# Reading the interface of a minibinder against a streptococcal Rgg protein

The starting design is a helical minibinder of 94 residues that lays its first helix across a mostly helical target surface. The target is the HTH-type transcriptional regulator Rgg C-terminal domain-containing protein from Streptococcus, possibly just one domain of it.

Target sequence: MNTKTISLLYRAVINKTRHFLKTDMGTHRVIPLYLFNLELLLKNNLLDSAQFFIDDLENLLTRQGYYFEKNYLLFLKGIYLIKTNQVELGKKECSKAMRICKEYNDSDTIEKLSKTFKSDFVI

Starting binder: SKADKKLKDRFAYLSWLGAMYLFRFAIGASAGDIDLMKDAARKLESSYKRLLELYETAKEKGKNPEIVRKAREELEEAQRLIDEMKRRVREAES

This is the structural model for those sequences.
């Protein structure tokens, strides 16, 4: 898949997301699928697209609540930093996110993220 | 009207869901991940089946012609897209 095609598909996603967010069905449906797609993008080194999803997620997550989602994004931003050659800063963010998961006893998230990104980050 | 808003919101949801799975298909294709491509294509087809059901119900009951037209246009484009995804899966499996 070439970069031009991925960019066109991303722009279609953003346009349709903007329309959907005007509805009552809302932000709580967008965030989980955005996080899932961001995780896949990072796993597959599609870093330009990953940056766009990170930026959109940060805007969506300015609201109160979403503490799990904010922490999940913190880890994924750490992976993005590692993969874009800001390795020490990225490791710091990943470690912070994992410490927060441990404080919540969220062993499922710890296991999932550790397994998915073992080649990029080891706790 | 409240009924028109519900129809418009459901269309917006299904249209958005389709775009998200199409993008996931593109991730799979870029990564050479055939299982991800197949899963995304299946979910996209499911979302378009739901959009077809929405379209047929709205058309039958004479509801909001603008939403009916938009849904029809999206469903026509979806047919071309599904054919292209199936072709790409066959090429990736060969």
């Amino acid at each position: 898949m070439n970069t031009k095609t991925i960019s066109l598909l991303y722009r279609a996603v953003i346009n349709k997301t903007r329309h959907f967010l005007k509805t009552d069905m809302g932000t709580h449906r967008v965030i989980p699928l955005y996080l899932f797609n961001l995780e896949l993008l990072l796993k597959n080194n599609l870093l330009d697209s990953a940056q766009f999803f990170i930026d959109d997620l940060e805007n969506l997550l300015t609201r109160q609540g979403y503490y799990f989602e904010k922490n999940y994004l913190l880890f994924l931003k750490g992976i993005y930093l590692i993969k874009t050659n800001q390795v020490e800063l990225g490791k710091k963010e990943c470690s912070k996110a994992m410490r927060i998961c441990k404080e919540y006893n969220d062993s499922d998230t710890i296991e999932k993220l550790s397994k998915t990104f073992k080649s990029d980050f080891v706790i | 009207s409240k009924a028109d808003k519900k129809l418009k919101d459901r269309f917006a949801y299904l249209s958005w869901l389709g775009a998200m799975y199409l993008f996931r298909f593109a991730i799979g294709a870029s990564a050479g991940d055939i299982d991800l491509m197949k899963d995304a294509a299946r979910k996209l087809e499911s979302s378009y089946k739901r959009l077809l059901e929405l379209y047929e119900t709205a058309k039958e009951k004479g509801k909001n012609p603008e939403i009916v037209r938009k849904a029809r246009e999206e469903l026509e484009e979806a047919q071309r897209l599904i054919d292209e995804m199936k072709r790409r899966v066959r090429e990736a499996e060969s």

On helix 1, binder W16, M20, F23 and I27 meet largely nonpolar target side chains, while binder R24 hydrogen-bonds to target N37. Helix 2 rests L36 against target L40. From helix 3, E74 forms a salt bridge with target K16, and R88 touches target M1.

All structures and binding effects here are computed, and none has been checked by experiment.

## Round 1: Y13A and E74L

Binder Y13 lies against target F20, M25 and R29, and E74 pairs with target K16. The variant underperforms the starting design in silico.

Alanine no longer reaches target M25, and leucine cannot form the salt bridge. Either loss could explain the decline.

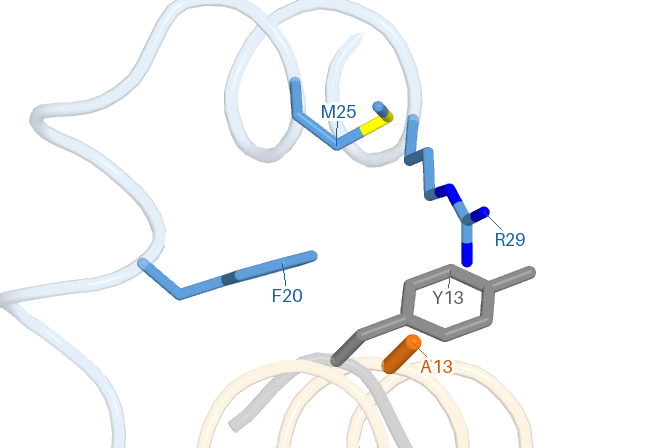
Y13A beside target F20, M25 and R29, with the old side chain gray, the new one orange and target residues blue. Throughout, dashed lines are the polar contacts of just the one model drawn; the description keeps to bonds found in a majority of the models.

## Round 2: W16F and S30E

Binder W16 contacts target K16, T17, F20, V30 and L33, with a hydrogen bond to T17. Binder S30 only grazes target M1, I6 and L46. In silico, this pair outperforms the starting design by a wide margin, and both substitutions enter the current lead.

F16 gives up the hydrogen bond and settles among target V13, I14, L21, V30, L33 and Y34. E30 hydrogen-bonds to target T3 and touches L46. The smaller ring may fit this hydrophobic patch better while glutamate adds a polar anchor, but their contributions cannot be separated.

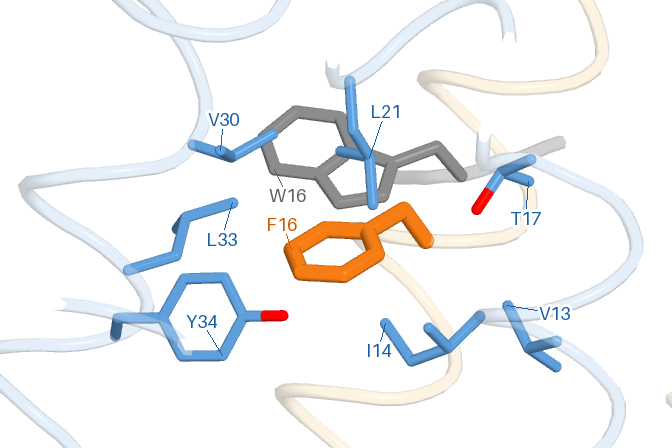
W16F among target V13, I14, T17, L21, V30, L33 and Y34.

## Round 3: S15Y and R24W

Binder S15 brushes target V13, while R24 lies along target F36 and L40 and hydrogen-bonds to N37. The result greatly underperforms the current lead in silico.

Y15 just reaches target K16, and W24 keeps arginine's partners, so the local contacts explain little. Elsewhere, binder F16 loses target I14 and binder A12 loses target T17, suggesting that the added bulk disturbs how the helix sits.

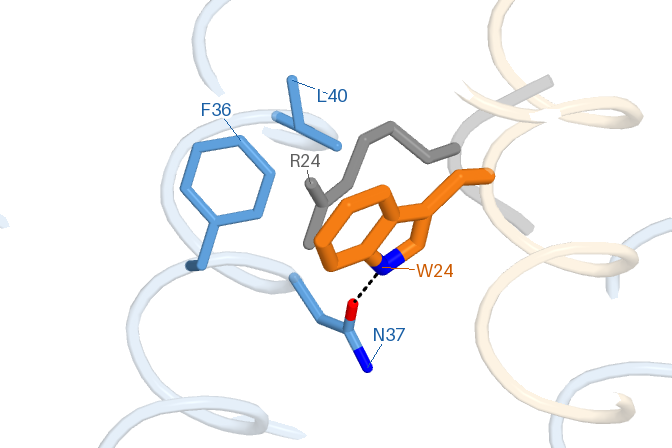
R24W beside target F36, N37 and L40.

## Round 4: L22V and E84F

Binder L22 rests on target M1, I6 and L9, while E84 has only a glancing contact with M1. Together, the substitutions underperform heavily in silico.

V22 merely skims target I6 and Y10, while F84 takes up target M1 and I6. Contact from helix 3 may be a poor replacement for leucine's reach from helix 1.

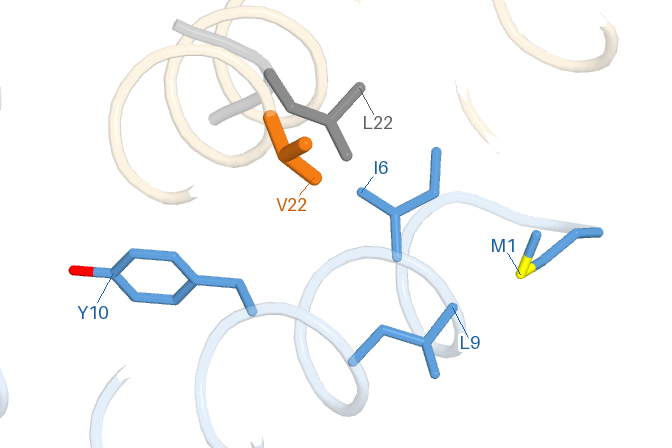
L22V with target M1, I6, L9 and Y10.

## Round 5: L22W and R24S

Binder L22 touches target M1, I6 and L9, and R24 engages target F36, N37 and L40. This combination underperforms the current lead in silico.

The binder changes position, with W22 against target L9 and V13. S24 still hydrogen-bonds to target N37 but loses F36 and L40, and binder E30 loses its hydrogen bond to target T3. Serine seems to replace arginine's polar role without supplying its long nonpolar stem, though the bulky tryptophan could also be responsible.

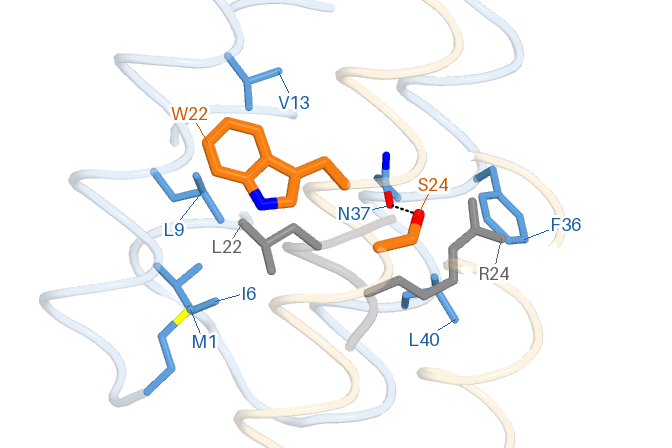
R24S and L22W with target M1, I6, L9, V13, F36, N37 and L40.

## Round 6: M20F and A26H

Binder M20 sits among target L33, Y34 and F53, with a backbone hydrogen bond to N37. Binder A26 tucks against target T3 and I6. In silico, the variant underperforms by a large margin.

Phenylalanine preserves methionine's contacts, but H26 loses alanine's and only brushes target M1 and L9. Histidine may be too large for that space, although M20F cannot be cleared of blame.

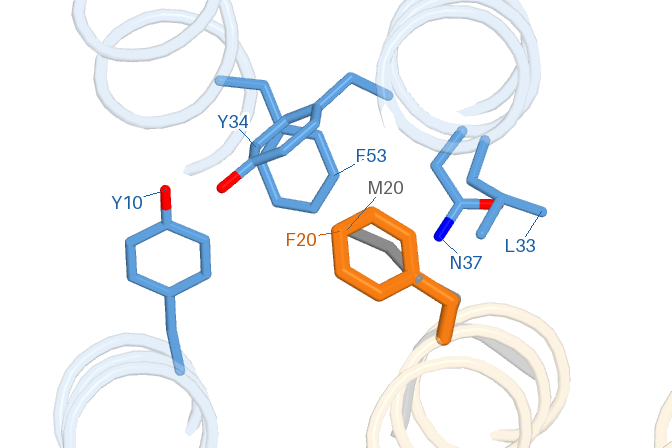
M20F among target Y10, L33, Y34, N37 and F53.

## Round 7: M20F and A29I

Binder M20, the neighbor of target L33, Y34 and F53, now changes alongside A29, which grazes target M1. The pair strongly underperforms in silico.

I29 makes fuller contact with target M1. The new ring at position 20 touches target L33 and N37 but loses Y34 and F53. A flexible methionine may suit this site better than a rigid ring, though M20F is never tested alone.

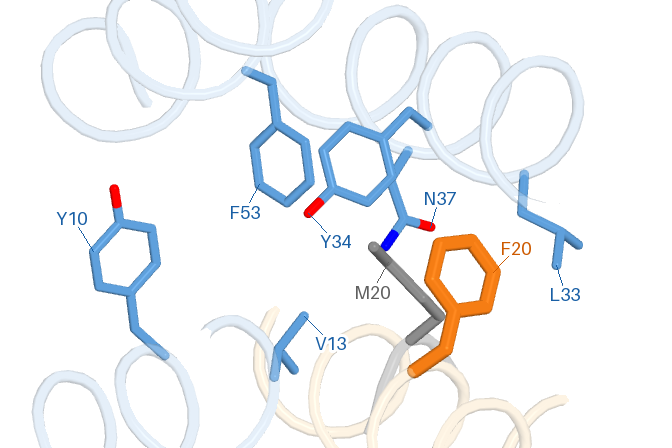
M20F with target Y10, V13, L33, Y34, N37 and F53.

## Round 8: I27Y and L36Y

Binder I27 contacts target L40, L41, N44 and L46, and binder L36 also leans on L40. This design underperforms the current lead severely in silico.

The binder cannot be placed reliably, so there are no new contacts to interpret. Two tyrosines converging on target L40 might crowd a patch suited to smaller aliphatic side chains.

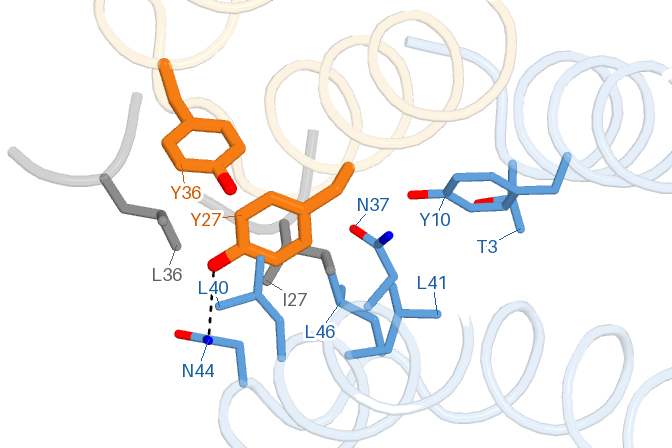
I27Y and L36Y with target T3, Y10, N37, L40, L41, N44 and L46.

## Round 9: Y13W and F23W

Binder Y13 meets target F20 and R29, while F23 nestles among target T3, I6, L41, S49 and F53. With both rings enlarged, the design greatly underperforms in silico.

W13 keeps its partners and adds target L33. W23 trades phenylalanine's neighbors for target L9, Y10 and V13. That relocation is the likelier cost, suggesting that tryptophan does not fit where phenylalanine does.

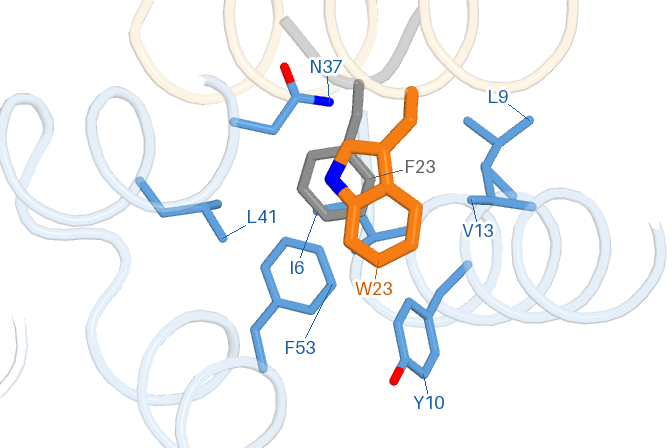
F23W among target I6, L9, Y10, V13, N37, L41 and F53.

## Round 10: A12G and F25H

Binder A12 touches target T17 and F20, whereas F25 has no consistent partner on the target. In silico, the substitutions underperform the current lead.

G12 retains only a faint contact with target F20, H25 remains unengaged, and binder E30 loses its hydrogen bond to target T3. Glycine removes a contacting methyl group and tends to destabilize helices, and either effect could contribute.

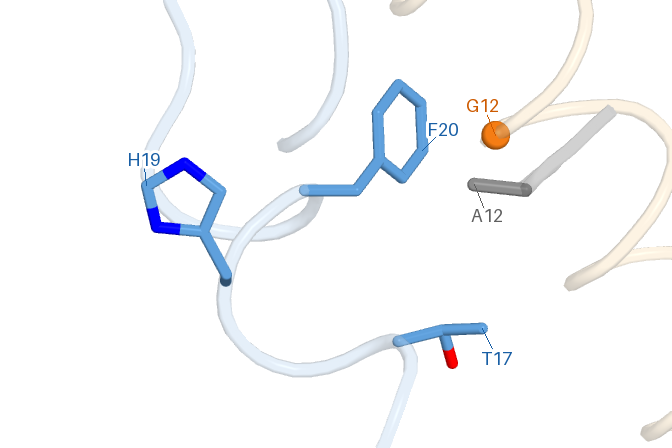
A12G beside target T17, H19 and F20.

## Round 11: E84Q and R88Y

On binder helix 3, E84 skims target M1 and R88 rests against it. The variant underperforms by a wide margin in silico.

Q84 makes no lasting contact, while Y88 hydrogen-bonds to the backbone of target M1. Farther away, binder D9, A12 and F16 lose target F20, T17 and I14, respectively. These distant changes may outweigh the new bond, though their cause is unclear.

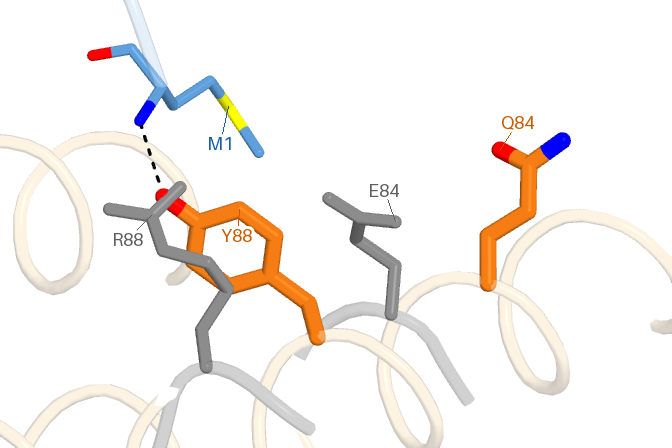
R88Y and E84Q near target M1.

## Round 12: R24Y and A31V

Binder R24 spans target F36, N37 and L40, and A31 sits against target N44. In silico, this pair underperforms sharply.

No dependable arrangement of the complex emerges. Tyrosine may lack the flexible reach of arginine, or branched valine may crowd target N44, but there are no contacts to test either idea.

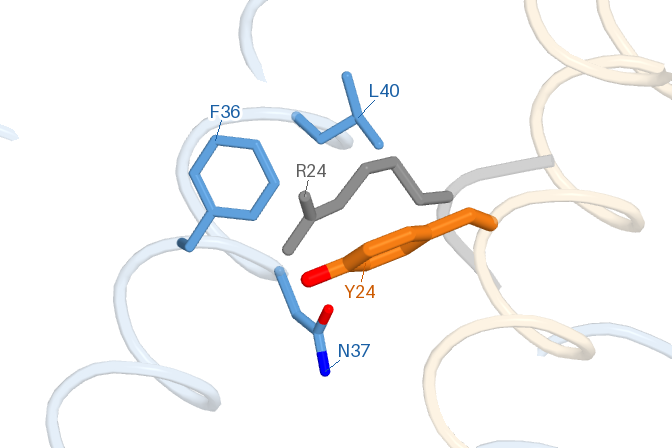
R24Y with target F36, N37 and L40.

## Round 13: F11A and N64D

Neither binder F11, on helix 1, nor N64, in a loop, consistently touches the target. The variant performs about level with the current lead in silico and is not carried forward.

A11 and D64 also stay out of the interface, which probably explains why the changes matter so little.

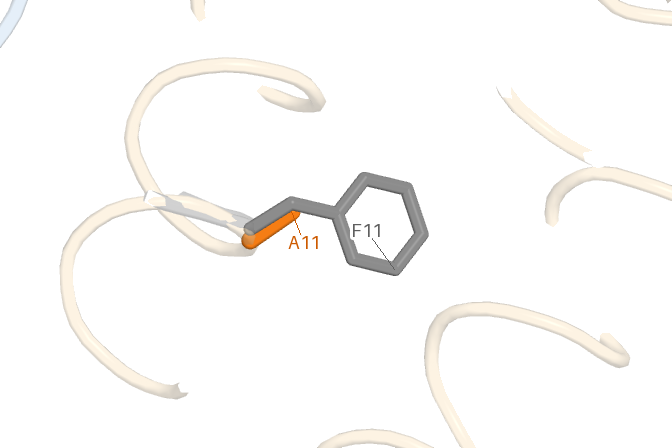
F11A, with no target residue near enough to draw.

## Round 14: F16L and R24D

Binder F16 is surrounded by target V13, I14, L21, V30, L33 and Y34, while R24 contacts target F36, N37 and L40. The combination heavily underperforms in silico.

The modeled placement is too uncertain to read. Plausibly, leucine fills the hydrophobic patch less well, while aspartate both shortens side chain 24 and reverses its charge.

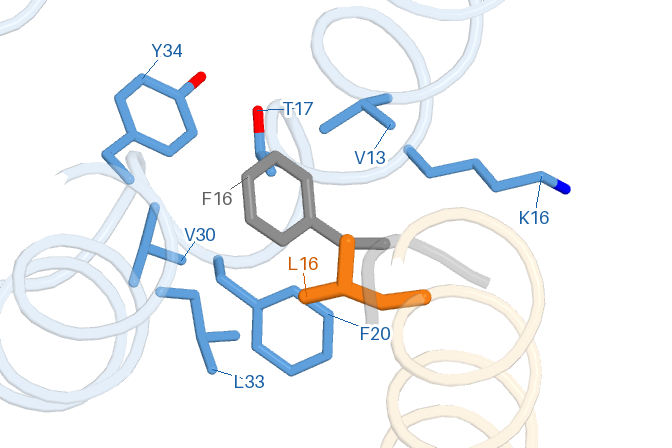
F16L with target V13, K16, T17, F20, V30, L33 and Y34.

## Round 15: A41L and R50D

On binder helix 2, A41 has no regular target contact, and R50 lies near the similarly positive target R29. The variant outperforms the current lead in silico, and both substitutions are carried forward.

Neither new side chain steadily touches the target, but binder F25 gains target M1, and binder A26 and E30 gain target N2. R50D probably relieves charge repulsion, while L41 might improve the binder's internal packing. Either or both could account for the gain.

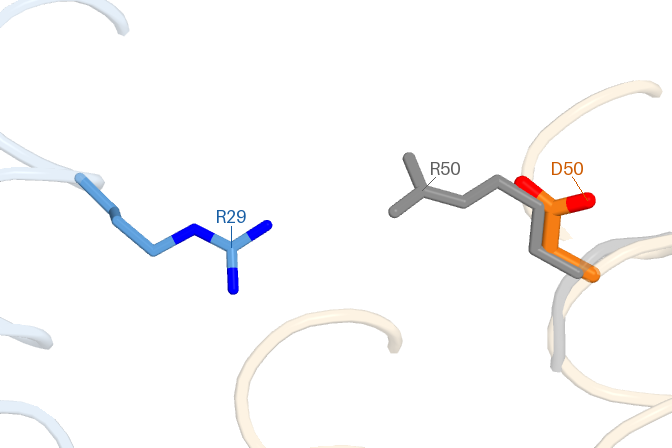
R50D near target R29.

## Round 16: F16L and M20G

In the new current lead, binder F16 contacts target I14, L21, V30, L33 and Y34. Binder M20 meets target Y10, L33, Y34 and F53, with a backbone hydrogen bond to N37. In silico, the variant underperforms greatly.

The binder shifts, leaving L16 against target F20, R29 and L33, and G20 scarcely reaching target L33 and N37. Shrinking both neighbors likely hollows out the hydrophobic center of the interface.

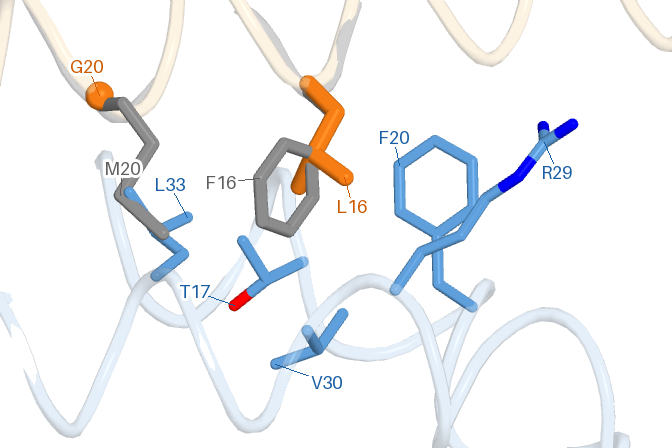
F16L and M20G near target T17, F20, R29, V30 and L33, with the old binder overlaid on the new pose.

## Round 17: K5E and A26E

Binder K5 has no stable target partner, while A26 fits against target N2, T3 and I6. The pair underperforms the current lead by a large margin in silico.

Neither glutamate engages the target, and binder L22 loses target M1 and I6. As with histidine, a larger polar side chain at position 26 appears to spoil a close fit, though K5E may contribute.

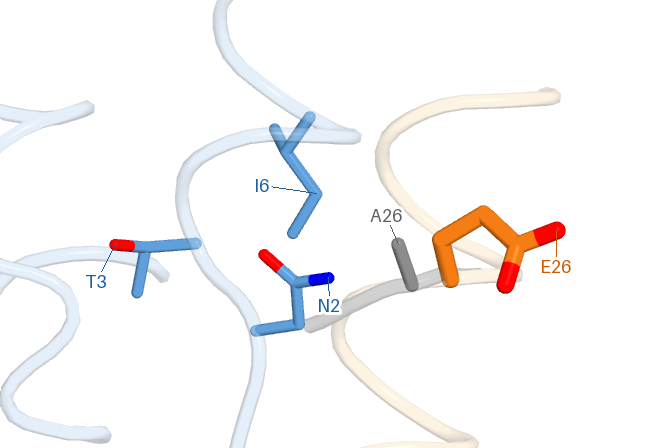
A26E beside target N2, T3 and I6.

## The final design and what this target wants

The best design comes from round 15 and carries W16F, S30E, A41L and R50D. It far outperforms the starting design in silico, and its interface is predicted with confidence.

Final binder: SKADKKLKDRFAYLSFLGAMYLFRFAIGAEAGDIDLMKDALRKLESSYKDLLELYETAKEKGKNPEIVRKAREELEEAQRLIDEMKRRVREAES

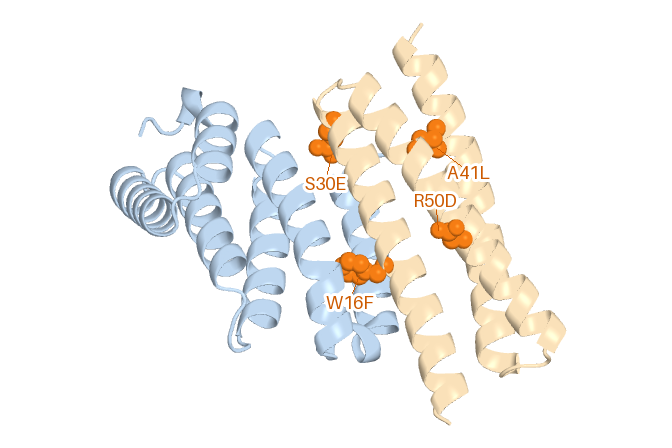
The final complex, with the target pale blue, the binder pale orange and side chains that differ from the start shown as orange spheres.

The predictions favor a helix with a carefully sized hydrophobic face. Because every round pairs two substitutions, preferences at single positions remain inferences. At the center, the favored binder side chains are phenylalanine at 16, flexible methionine at 20 and phenylalanine at 23, which together cover target residues including Y10, I14, L33, Y34 and F53. Aliphatic binder L22 and I27 flank them, and alanine suits the close approaches at binder positions 12 and 26.

Around that core, the predictions favor binder R24, which combines a hydrogen bond to target N37 with packing against F36 and L40, and binder E30, which hydrogen-bonds to target T3. They also favor keeping binder Y13 against target F20, binder E74 paired with target K16 and binder R88 beside target M1, while removing the binder's positive charge near target R29.

The changes to avoid, as modeled, are shrinking the core side chains, putting glycine at contacting helix positions, placing larger polar residues at 26, and adding bulkier rings where a side chain already fits.